Client: The target is the LexA repressor DNA-binding domain-containing protein from a Candidate phyla bacterium, and the binder is a nanobody.
Target sequence: MKQQTNKNNYWNEPIMKDGLLVEISPVDWQTLTALAAYINEQGKCSPSLEDLCAVLGLADIASVSKRLSKLEKKTFEGLPVVTINRSKKLNNKGVWVYSNNKYQLHPAILTIFSLSLARKSHQTSRGD
Starting nanobody: EVQLVESGGGLVQAGGSLRLSCVASGITLSGNYLAWYRQPPGNERDWVATIHDDSTKYADSVKGRFTVSRDNAKNTLYLQMNSLEPEDTATYYCWDYKDWIWGQGTLVTVSS

Folding the sequences together gives this model.
Amino acid sequence: MKQQTNKNNYWNEPIMKDGLLVEISPVDWQTLTALAAYINEQGKCSPSLEDLCAVLGLADIASVSKRLSKLEKKTFEGLPVVTINRSKKLNNKGVWVYSNNKYQLHPAILTIFSLSLARKSHQTSRGD
Amino acid sequence: EVQLVESGGGLVQAGGSLRLSCVASGITLSGNYLAWYRQPPGNERDWVATIHDDSTKYADSVKGRFTVSRDNAKNTLYLQMNSLEPEDTATYYCWDYKDWIWGQGTLVTVSS
């Protein structure tokens, strides 16, 4: 039976490391879970603020933006727990509009959610 | 366009030193979170060190041996690696938090 993993495969190991649970509050965890629901095979996601608002049951997108801004300031291993790329793009009428934010979860957090996603029919490979 | 290019890797004997460089283009390093990661052969990418402004943080396995620094005028991130051990053998990557970009990596091999 092959139960062998490297030292970073156990989802509880990042939780046992220095300060992860001290840094990530229940509200932060809820927000990270909402982002994780949109993660693609490359560990990235780009839900709209409206999508996140609906998943989190929040009254407006300003509340989502506030959560994201607070979450973005929290760090583990000296890095923010979420990477957020905010951008504008030209629409088909040549007007600058906000595009969906591009998110990537901290590698340690990605590991936790990767284990929770293992039951999907096209499970993302851990080949790296 | 944003680009990170690592260099300075090579073969070194245990106890030796190397300085890695990561030259950035298309970004300003000031105010950015920048990190070094390493990927040992056949293993996952591990965090090594982070620098943000004057703040630095290190993995326990490299504390006291590695120093991360930056030169804003040259737009370059450095990793000074001293007292190298065979367990430090890995491909070393720099990472730009703001722009979601990795460099292509530079291989460090530490022989016993």
Each chain is numbered sequentially. Every structure and every verdict on binding here is computed, not measured. The first candidate is Y97H, in CDR3. Y97 rests against the target's P80 and T83. What does histidine do there?

Consultant: The candidate comes out ahead in the prediction, so H97 joins the parent sequence. H97 touches the target's L79 and P80, its side chain hydrogen-bonds to the backbone of P80, and its own backbone bonds to Q104. Histidine's smaller, polar ring probably suits this mixed surface, though the whole pose shifts too, so the gain may not be local.

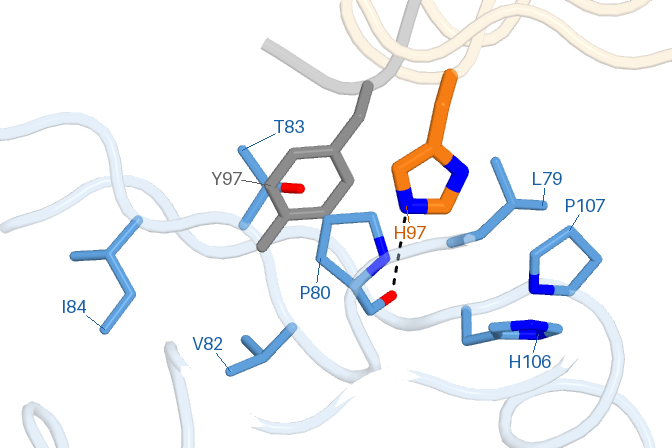
Y97H in close-up, with the old side chain in gray, the new one in orange and target residues including L79, P80 and H106 in blue. These views use one predicted model apiece and draw its polar contacts as dashes; some don't hold up in repeat predictions, and the text doesn't count them.

Client: Next is Y33V, in CDR1. Y33 lies against the target's G78, L79 and P80. Can valine cover them?

Consultant: This swap is expected to hurt badly, and the parent sequence keeps Y33. The model finds no dependable placement for V33, so its contacts can't be read. Valine is smaller and has no aromatic ring, which probably leaves this patch poorly covered.

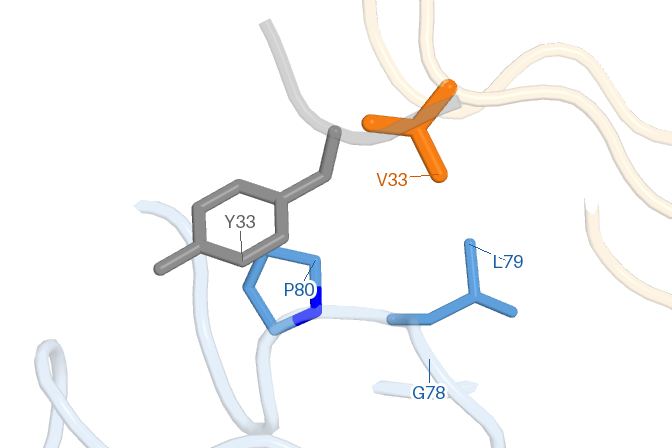
Y33V in close-up, beside the target's G78, L79 and P80.

Client: Now T50A, in CDR2. T50 touches the target's G78 and L79, and its side chain hydrogen-bonds to the backbone of E77. What happens with alanine?

Consultant: It falls far behind in the prediction, and T50 stays. Again no trustworthy pose emerges. Alanine has no hydroxyl, so it can't make the side-chain hydrogen bond to E77, and that is the likeliest cost.

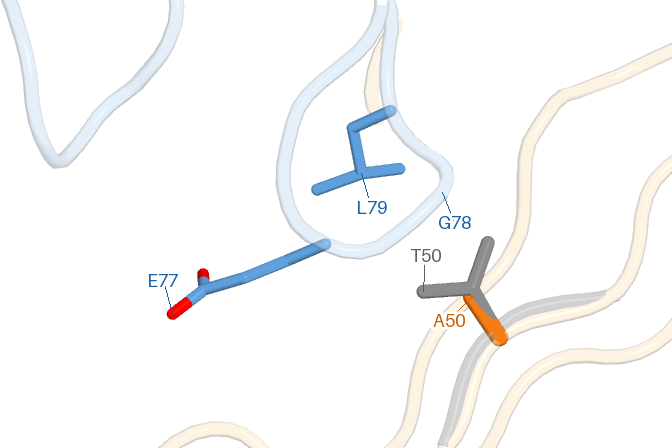
T50A laid onto the earlier design's pose, near the target's E77, G78 and L79.

Client: What about a double swap in CDR2, T50I with K57G? T50 has the contacts just described, while K57 only grazes the target's E77 and G78.

Consultant: The pair comes out far behind, and neither swap is kept. The model can't place I50 or G57 with confidence. Isoleucine is bulkier than threonine and can't hydrogen-bond through its side chain, which may explain much of the loss, but this candidate can't separate the two swaps.

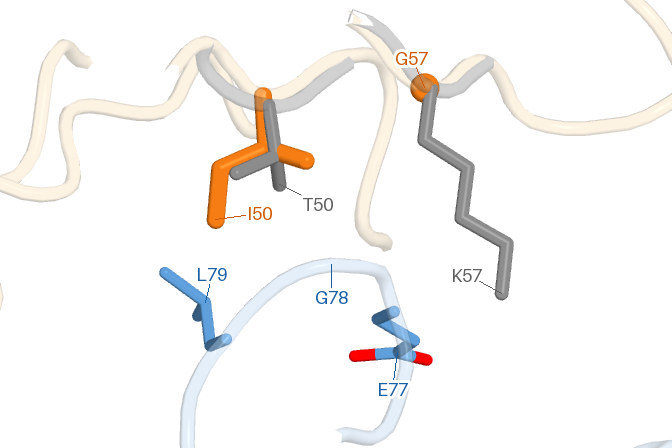
T50I and K57G laid onto the earlier design's pose, near the target's E77, G78 and L79.

Client: Then T50D, which keeps a polar side chain in the same place, facing the target's E77, G78 and L79?

Consultant: Polarity alone isn't enough: the prediction puts T50D far behind the parent sequence, which is unchanged. D50 has no reliable pose. Aspartate brings a negative charge close to the target's acidic E77, so repulsion is a reasonable suspicion.

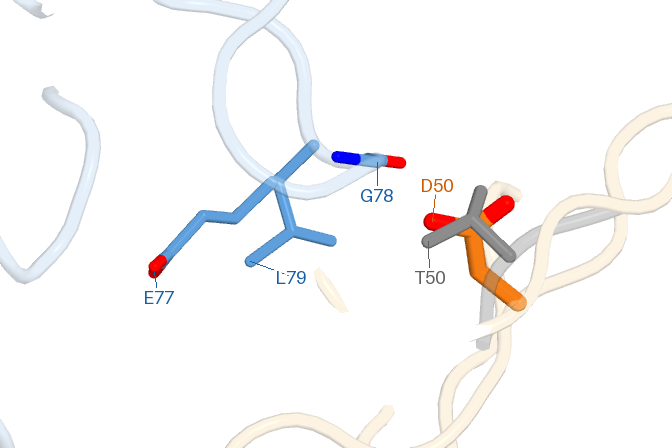
T50D in close-up, with the target's E77, G78 and L79.

Client: Consider T50K together with W100I in CDR3. T50 still has its E77, G78 and L79 contacts. In the current pose, W100 touches the target's Q42, Q104, L105, H106, P107 and L110, and its side chain hydrogen-bonds to the backbone of Q42.

Consultant: Together they are expected to hurt severely, so both are dropped. Neither new residue can be placed with confidence. Isoleucine gives up the aromatic ring and the hydrogen bond, while lysine puts a long, charged chain where a small one sat. Either could be responsible.

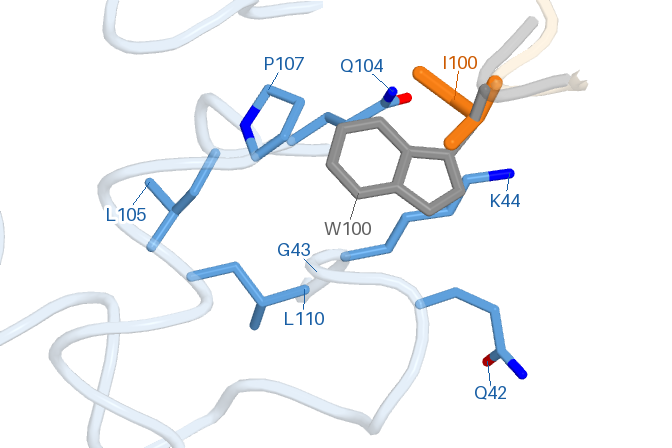
W100I laid onto the earlier design's pose, near target residues including Q42, Q104, L105 and L110.

Client: The next candidate joins Y33M to H97T. Y33 covers the target's G78, L79 and P80; H97 has its L79 and P80 contacts and its bonds to P80 and Q104.

Consultant: It lands far behind, and the parent sequence keeps Y33 and H97. No dependable interface is modelled for either new side chain. Both swaps remove a ring, a plausible shared weakness, but the damage can't be divided between them.

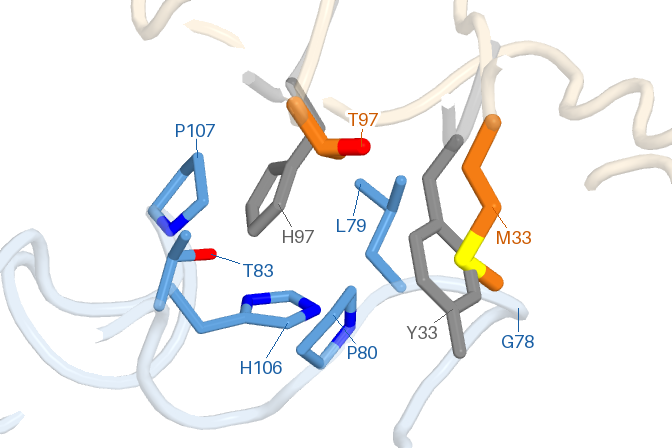
Y33M and H97T in close-up, with target residues including G78, L79, P80 and H106.

Client: How does Y33L fare alongside K98Y in CDR3? Y33 is as before, and K98 makes only a glancing contact with the target's Q104.

Consultant: Poorly, by a wide margin in the prediction; neither is carried forward. The model doesn't settle on a pose for L33 or Y98. Leucine is greasy but not aromatic, which may be the trouble at 33, though K98Y can't be cleared.

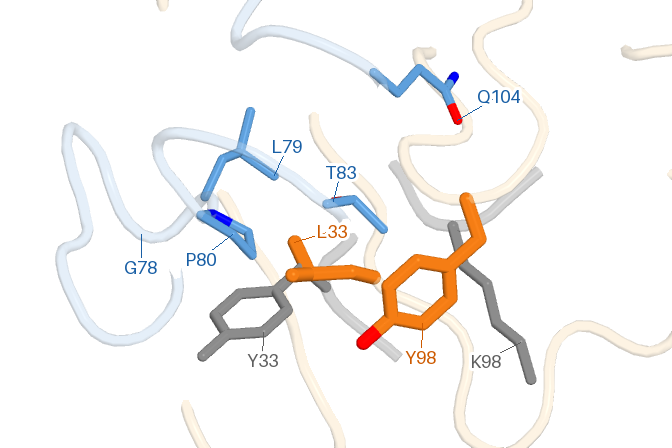
Y33L and K98Y in close-up, with target residues including L79, P80 and Q104.

Client: D99Y, also in CDR3, changes a residue with no steady contact to the target. Does tyrosine find one?

Consultant: No, and the candidate comes out level with the parent sequence, which keeps D99. Y99 has no lasting contact either, so there is little for its chemistry to act on. The pose does shift, and the binder's W95 leaves the target's L79, without a clear effect on the prediction.

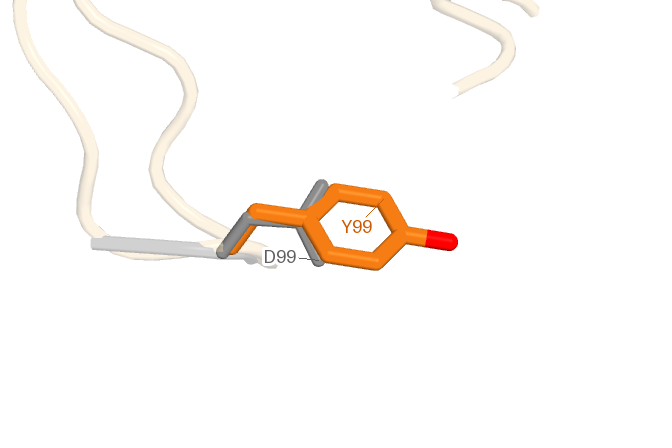
D99Y with the old binder laid onto the new pose; no target residue is close enough to be drawn.

Client: Now W100F alone. W100 touches the target's Q42, Q104, L105, H106, P107 and L110 and bonds to the backbone of Q42. Is a smaller ring sufficient?

Consultant: It is expected to help, and F100 enters the parent sequence. F100 touches the target's G43, Q104, L105 and L110. The bond to Q42 goes, as does W95's contact with L79, while the binder's E44 gains the target's Y10. A compact, nonpolar ring suits L105 and L110, but the contacts don't fully explain why it outdoes tryptophan.

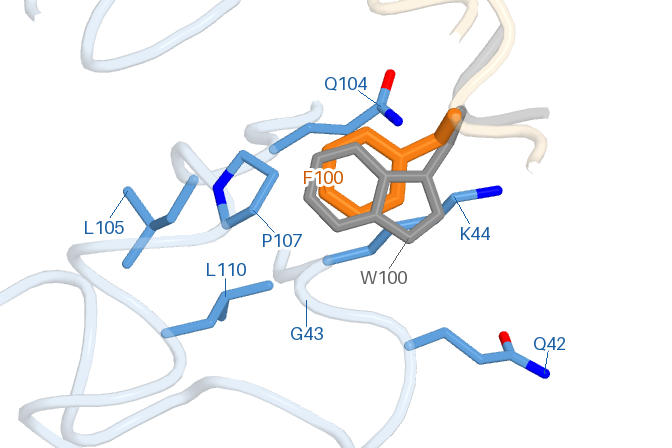
W100F in close-up, with target residues including G43, Q104, L105 and L110.

Client: Next, K98L and D99N together. K98 just grazes the target's Q104, and D99 still has no steady contact.

Consultant: The pair comes out ahead, and both swaps are carried forward. L98 now bonds to Q104 through its backbone, N99 still makes no steady contact, and the binder's W102 reaches the target's P107, while E44 loses Y10. Two charges disappear from the loop, which may ease its fit, but nothing here says which swap matters more.

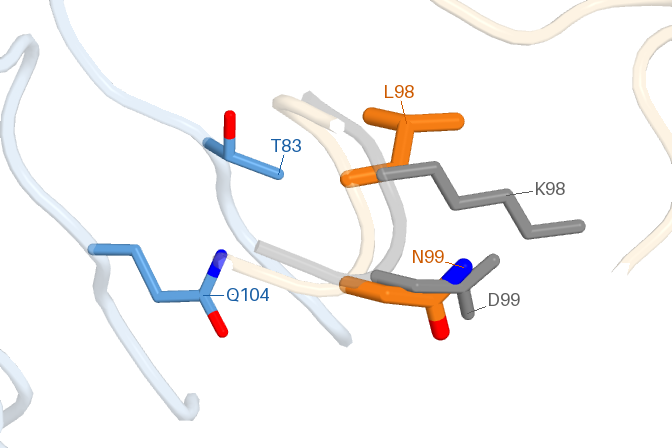
K98L and D99N in close-up, with the target's T83 and Q104.

Client: And T50K by itself? T50 still bonds to the backbone of the target's E77 and touches G78 and L79.

Consultant: On its own it is expected to hurt greatly, so T50 remains. K50 has no dependable pose. Lysine's positive charge near acidic E77 evidently doesn't make up for its length, which is probably too great for a spot that holds a small threonine.

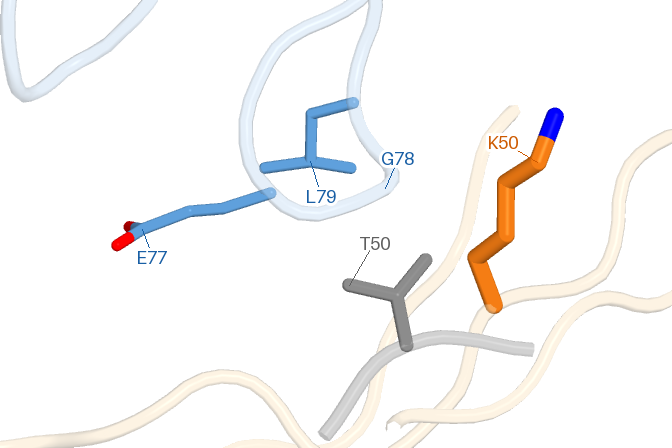
T50K in close-up, with the target's E77, G78 and L79.

Client: Try Y33W with L98K. Y33 now touches the target's L79 and P80, and L98 has its backbone bond to Q104.

Consultant: This one comes out behind, though less drastically than many others, and is not kept. W33 spreads over the target's T75, G78, L79 and P80, and the binder's Y37 hydrogen-bonds to E77. K98, however, only brushes Q104, and its backbone bond is gone. That loss may outweigh the added contacts, but the two swaps can't be untangled.

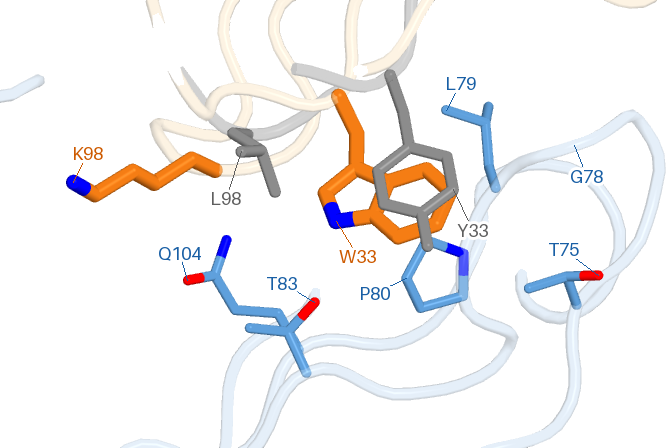
Y33W and L98K in close-up, with target residues including T75, L79, P80 and Q104.

Client: What about Y33L with F100Y? Y33 touches the target's L79 and P80; F100 touches G43, K44, Q104 and L110.

Consultant: The prediction places it far behind, and the parent sequence stands. The pose shifts: L33 keeps only P80, and the binder's A35 and Y37 both leave L79, although Y37 bonds to E77. Y100 touches Q104 and its side chain bonds to the backbone of L105. The retreat from L79 is a likely cause, and it can't be pinned on one swap.

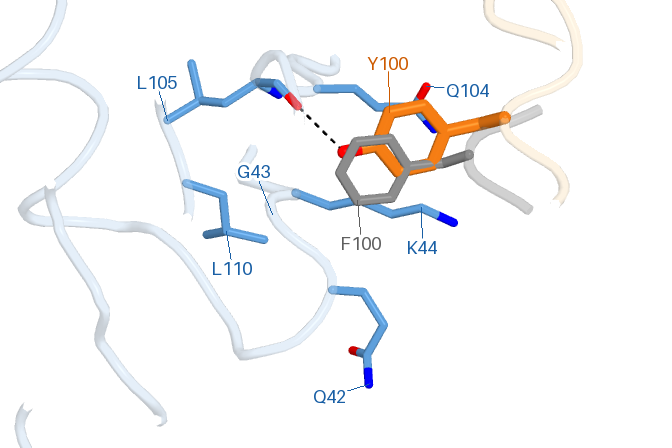
F100Y in close-up, with target residues including G43, K44, Q104, L105 and L110.

Client: F100R, then, on its own, against the same G43, K44, Q104 and L110 of the target?

Consultant: It is expected to hurt a great deal; F100 stays. R100 touches the target's Q42 and Q104, and its side chain bonds to the backbone of Q42. E44 regains Y10, but W102 loses P107. A charged side chain is probably a poor substitute for a nonpolar ring beside L110.

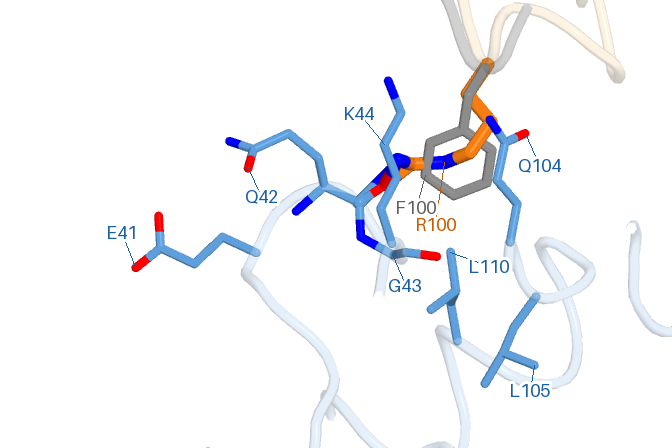
F100R in close-up, with target residues including Q42, K44, Q104 and L110.

Client: Y33W with F100W puts tryptophan at both positions. Y33 touches the target's L79 and P80, and F100 is as before.

Consultant: The candidate comes out plainly behind, so both swaps are left out. W33 still touches L79 and P80, and W100 touches the target's Q104, P107 and L110. But the pose shifts, costing L98's backbone bond to Q104 and W102's contact with P107. Extra bulk may be disturbing the loop; which tryptophan does it stays open.

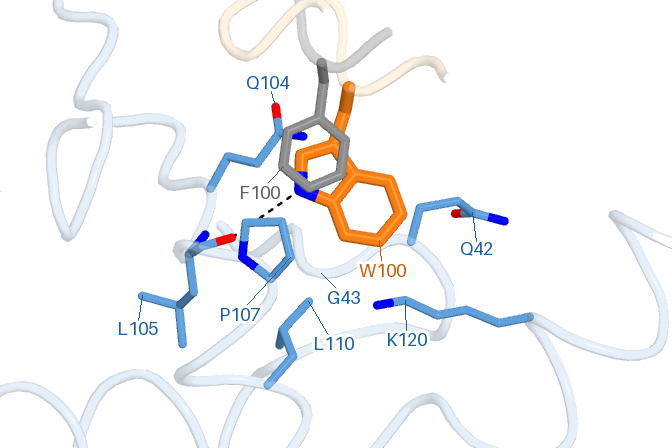
F100W in close-up, with target residues including Q104, P107, L110 and K120.

Client: Does Y33L with F100K do any better, starting from those same contacts?

Consultant: No: it trails the parent sequence by a large margin, and nothing changes. Neither L33 nor K100 gets a trustworthy position. Both swaps remove an aromatic ring and one adds a charge, so either could plausibly do harm.

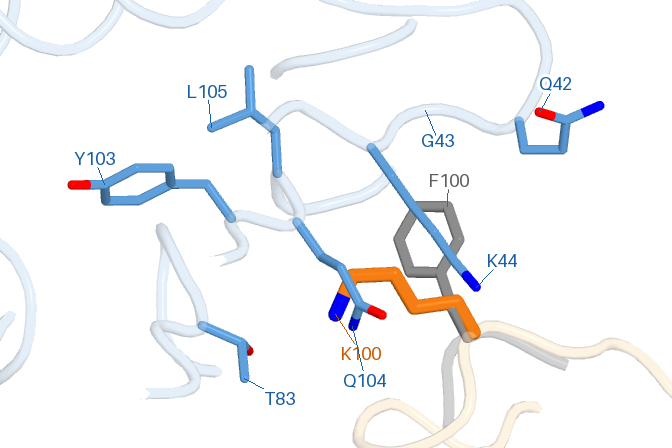
F100K laid onto the earlier design's pose, near target residues including G43, K44, Q104 and L105.

Client: Y33F with A35V is a gentler pair in CDR1. Y33 touches the target's L79 and P80, and A35 touches L79.

Consultant: Gentle or not, it is expected to hurt badly, and neither is adopted. F33 touches G78, L79 and P80, and V35 still meets L79. Yet the pose shifts: Y37 leaves L79, H97 loses its side-chain bond to P80 and its contact with H106, and E44 comes near the like-charged E13 of the target. W95 gains L79 and K57 gains G78. Phenylalanine lacks tyrosine's hydroxyl and valine is bulkier than alanine; the contacts don't show which matters.

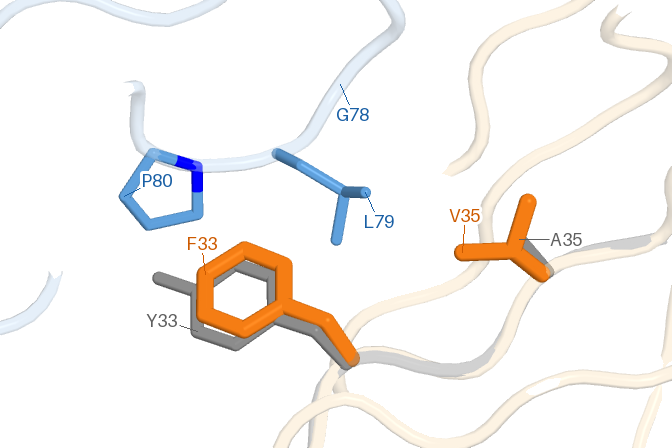
Y33F and A35V with the old binder laid onto the new pose, near the target's G78, L79 and P80.

Client: Which sequence stands as the overall best?

Consultant: The one carrying Y97H, W100F, K98L and D99N. It is predicted to be far better than the start, with moderate confidence in its interface.
Best design: EVQLVESGGGLVQAGGSLRLSCVASGITLSGNYLAWYRQPPGNERDWVATIHDDSTKYADSVKGRFTVSRDNAKNTLYLQMNSLEPEDTATYYCWDHLNFIWGQGTLVTVSS

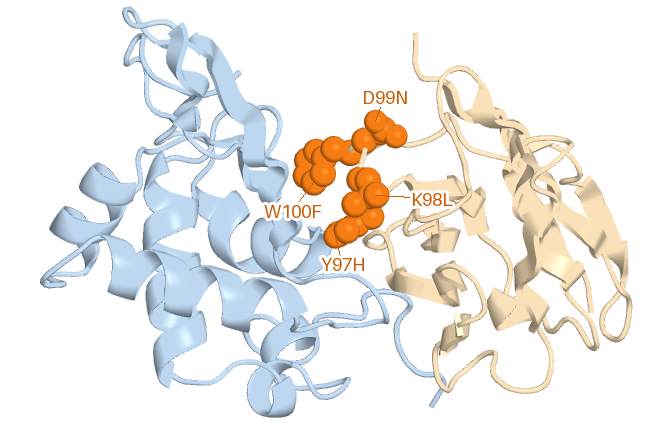
The whole final complex, with the target in pale blue, the binder in pale orange and the side chains that differ from the start as orange spheres.

Client: So what does this target want from a binder?

Consultant: The predictions favor a small, hydroxyl-bearing threonine at 50, bonded to the backbone of the target's E77. Alanine, aspartate and lysine each fail there alone, and isoleucine fails in a pair. At 33 they favor tyrosine against L79 and P80. Valine alone hurts badly; leucine, methionine, phenylalanine and tryptophan also lose, but always alongside another swap.

At 100, a nonpolar aromatic ring near L110 looks best. Phenylalanine beats tryptophan directly, and arginine alone is a clear thing to avoid; isoleucine, lysine and tyrosine fail only in company. At 97, histidine is preferred to tyrosine, touching L79 and P80 and bonding to P80's backbone. Threonine there is tested only beside Y33M.

Leucine at 98 and asparagine at 99 are favored as a pair, with 98 bonding to Q104 through its backbone. Position 99 itself makes no steady contact. Around these, A35 and Y37 touch L79, and W47 bonds to E77's backbone; A35 is changed only in a pair, and the other two are never varied, so their importance is inferred from contacts alone. Above all, the predictions favor keeping the L79–P80 patch covered, and warn that added contacts don't guarantee a better candidate.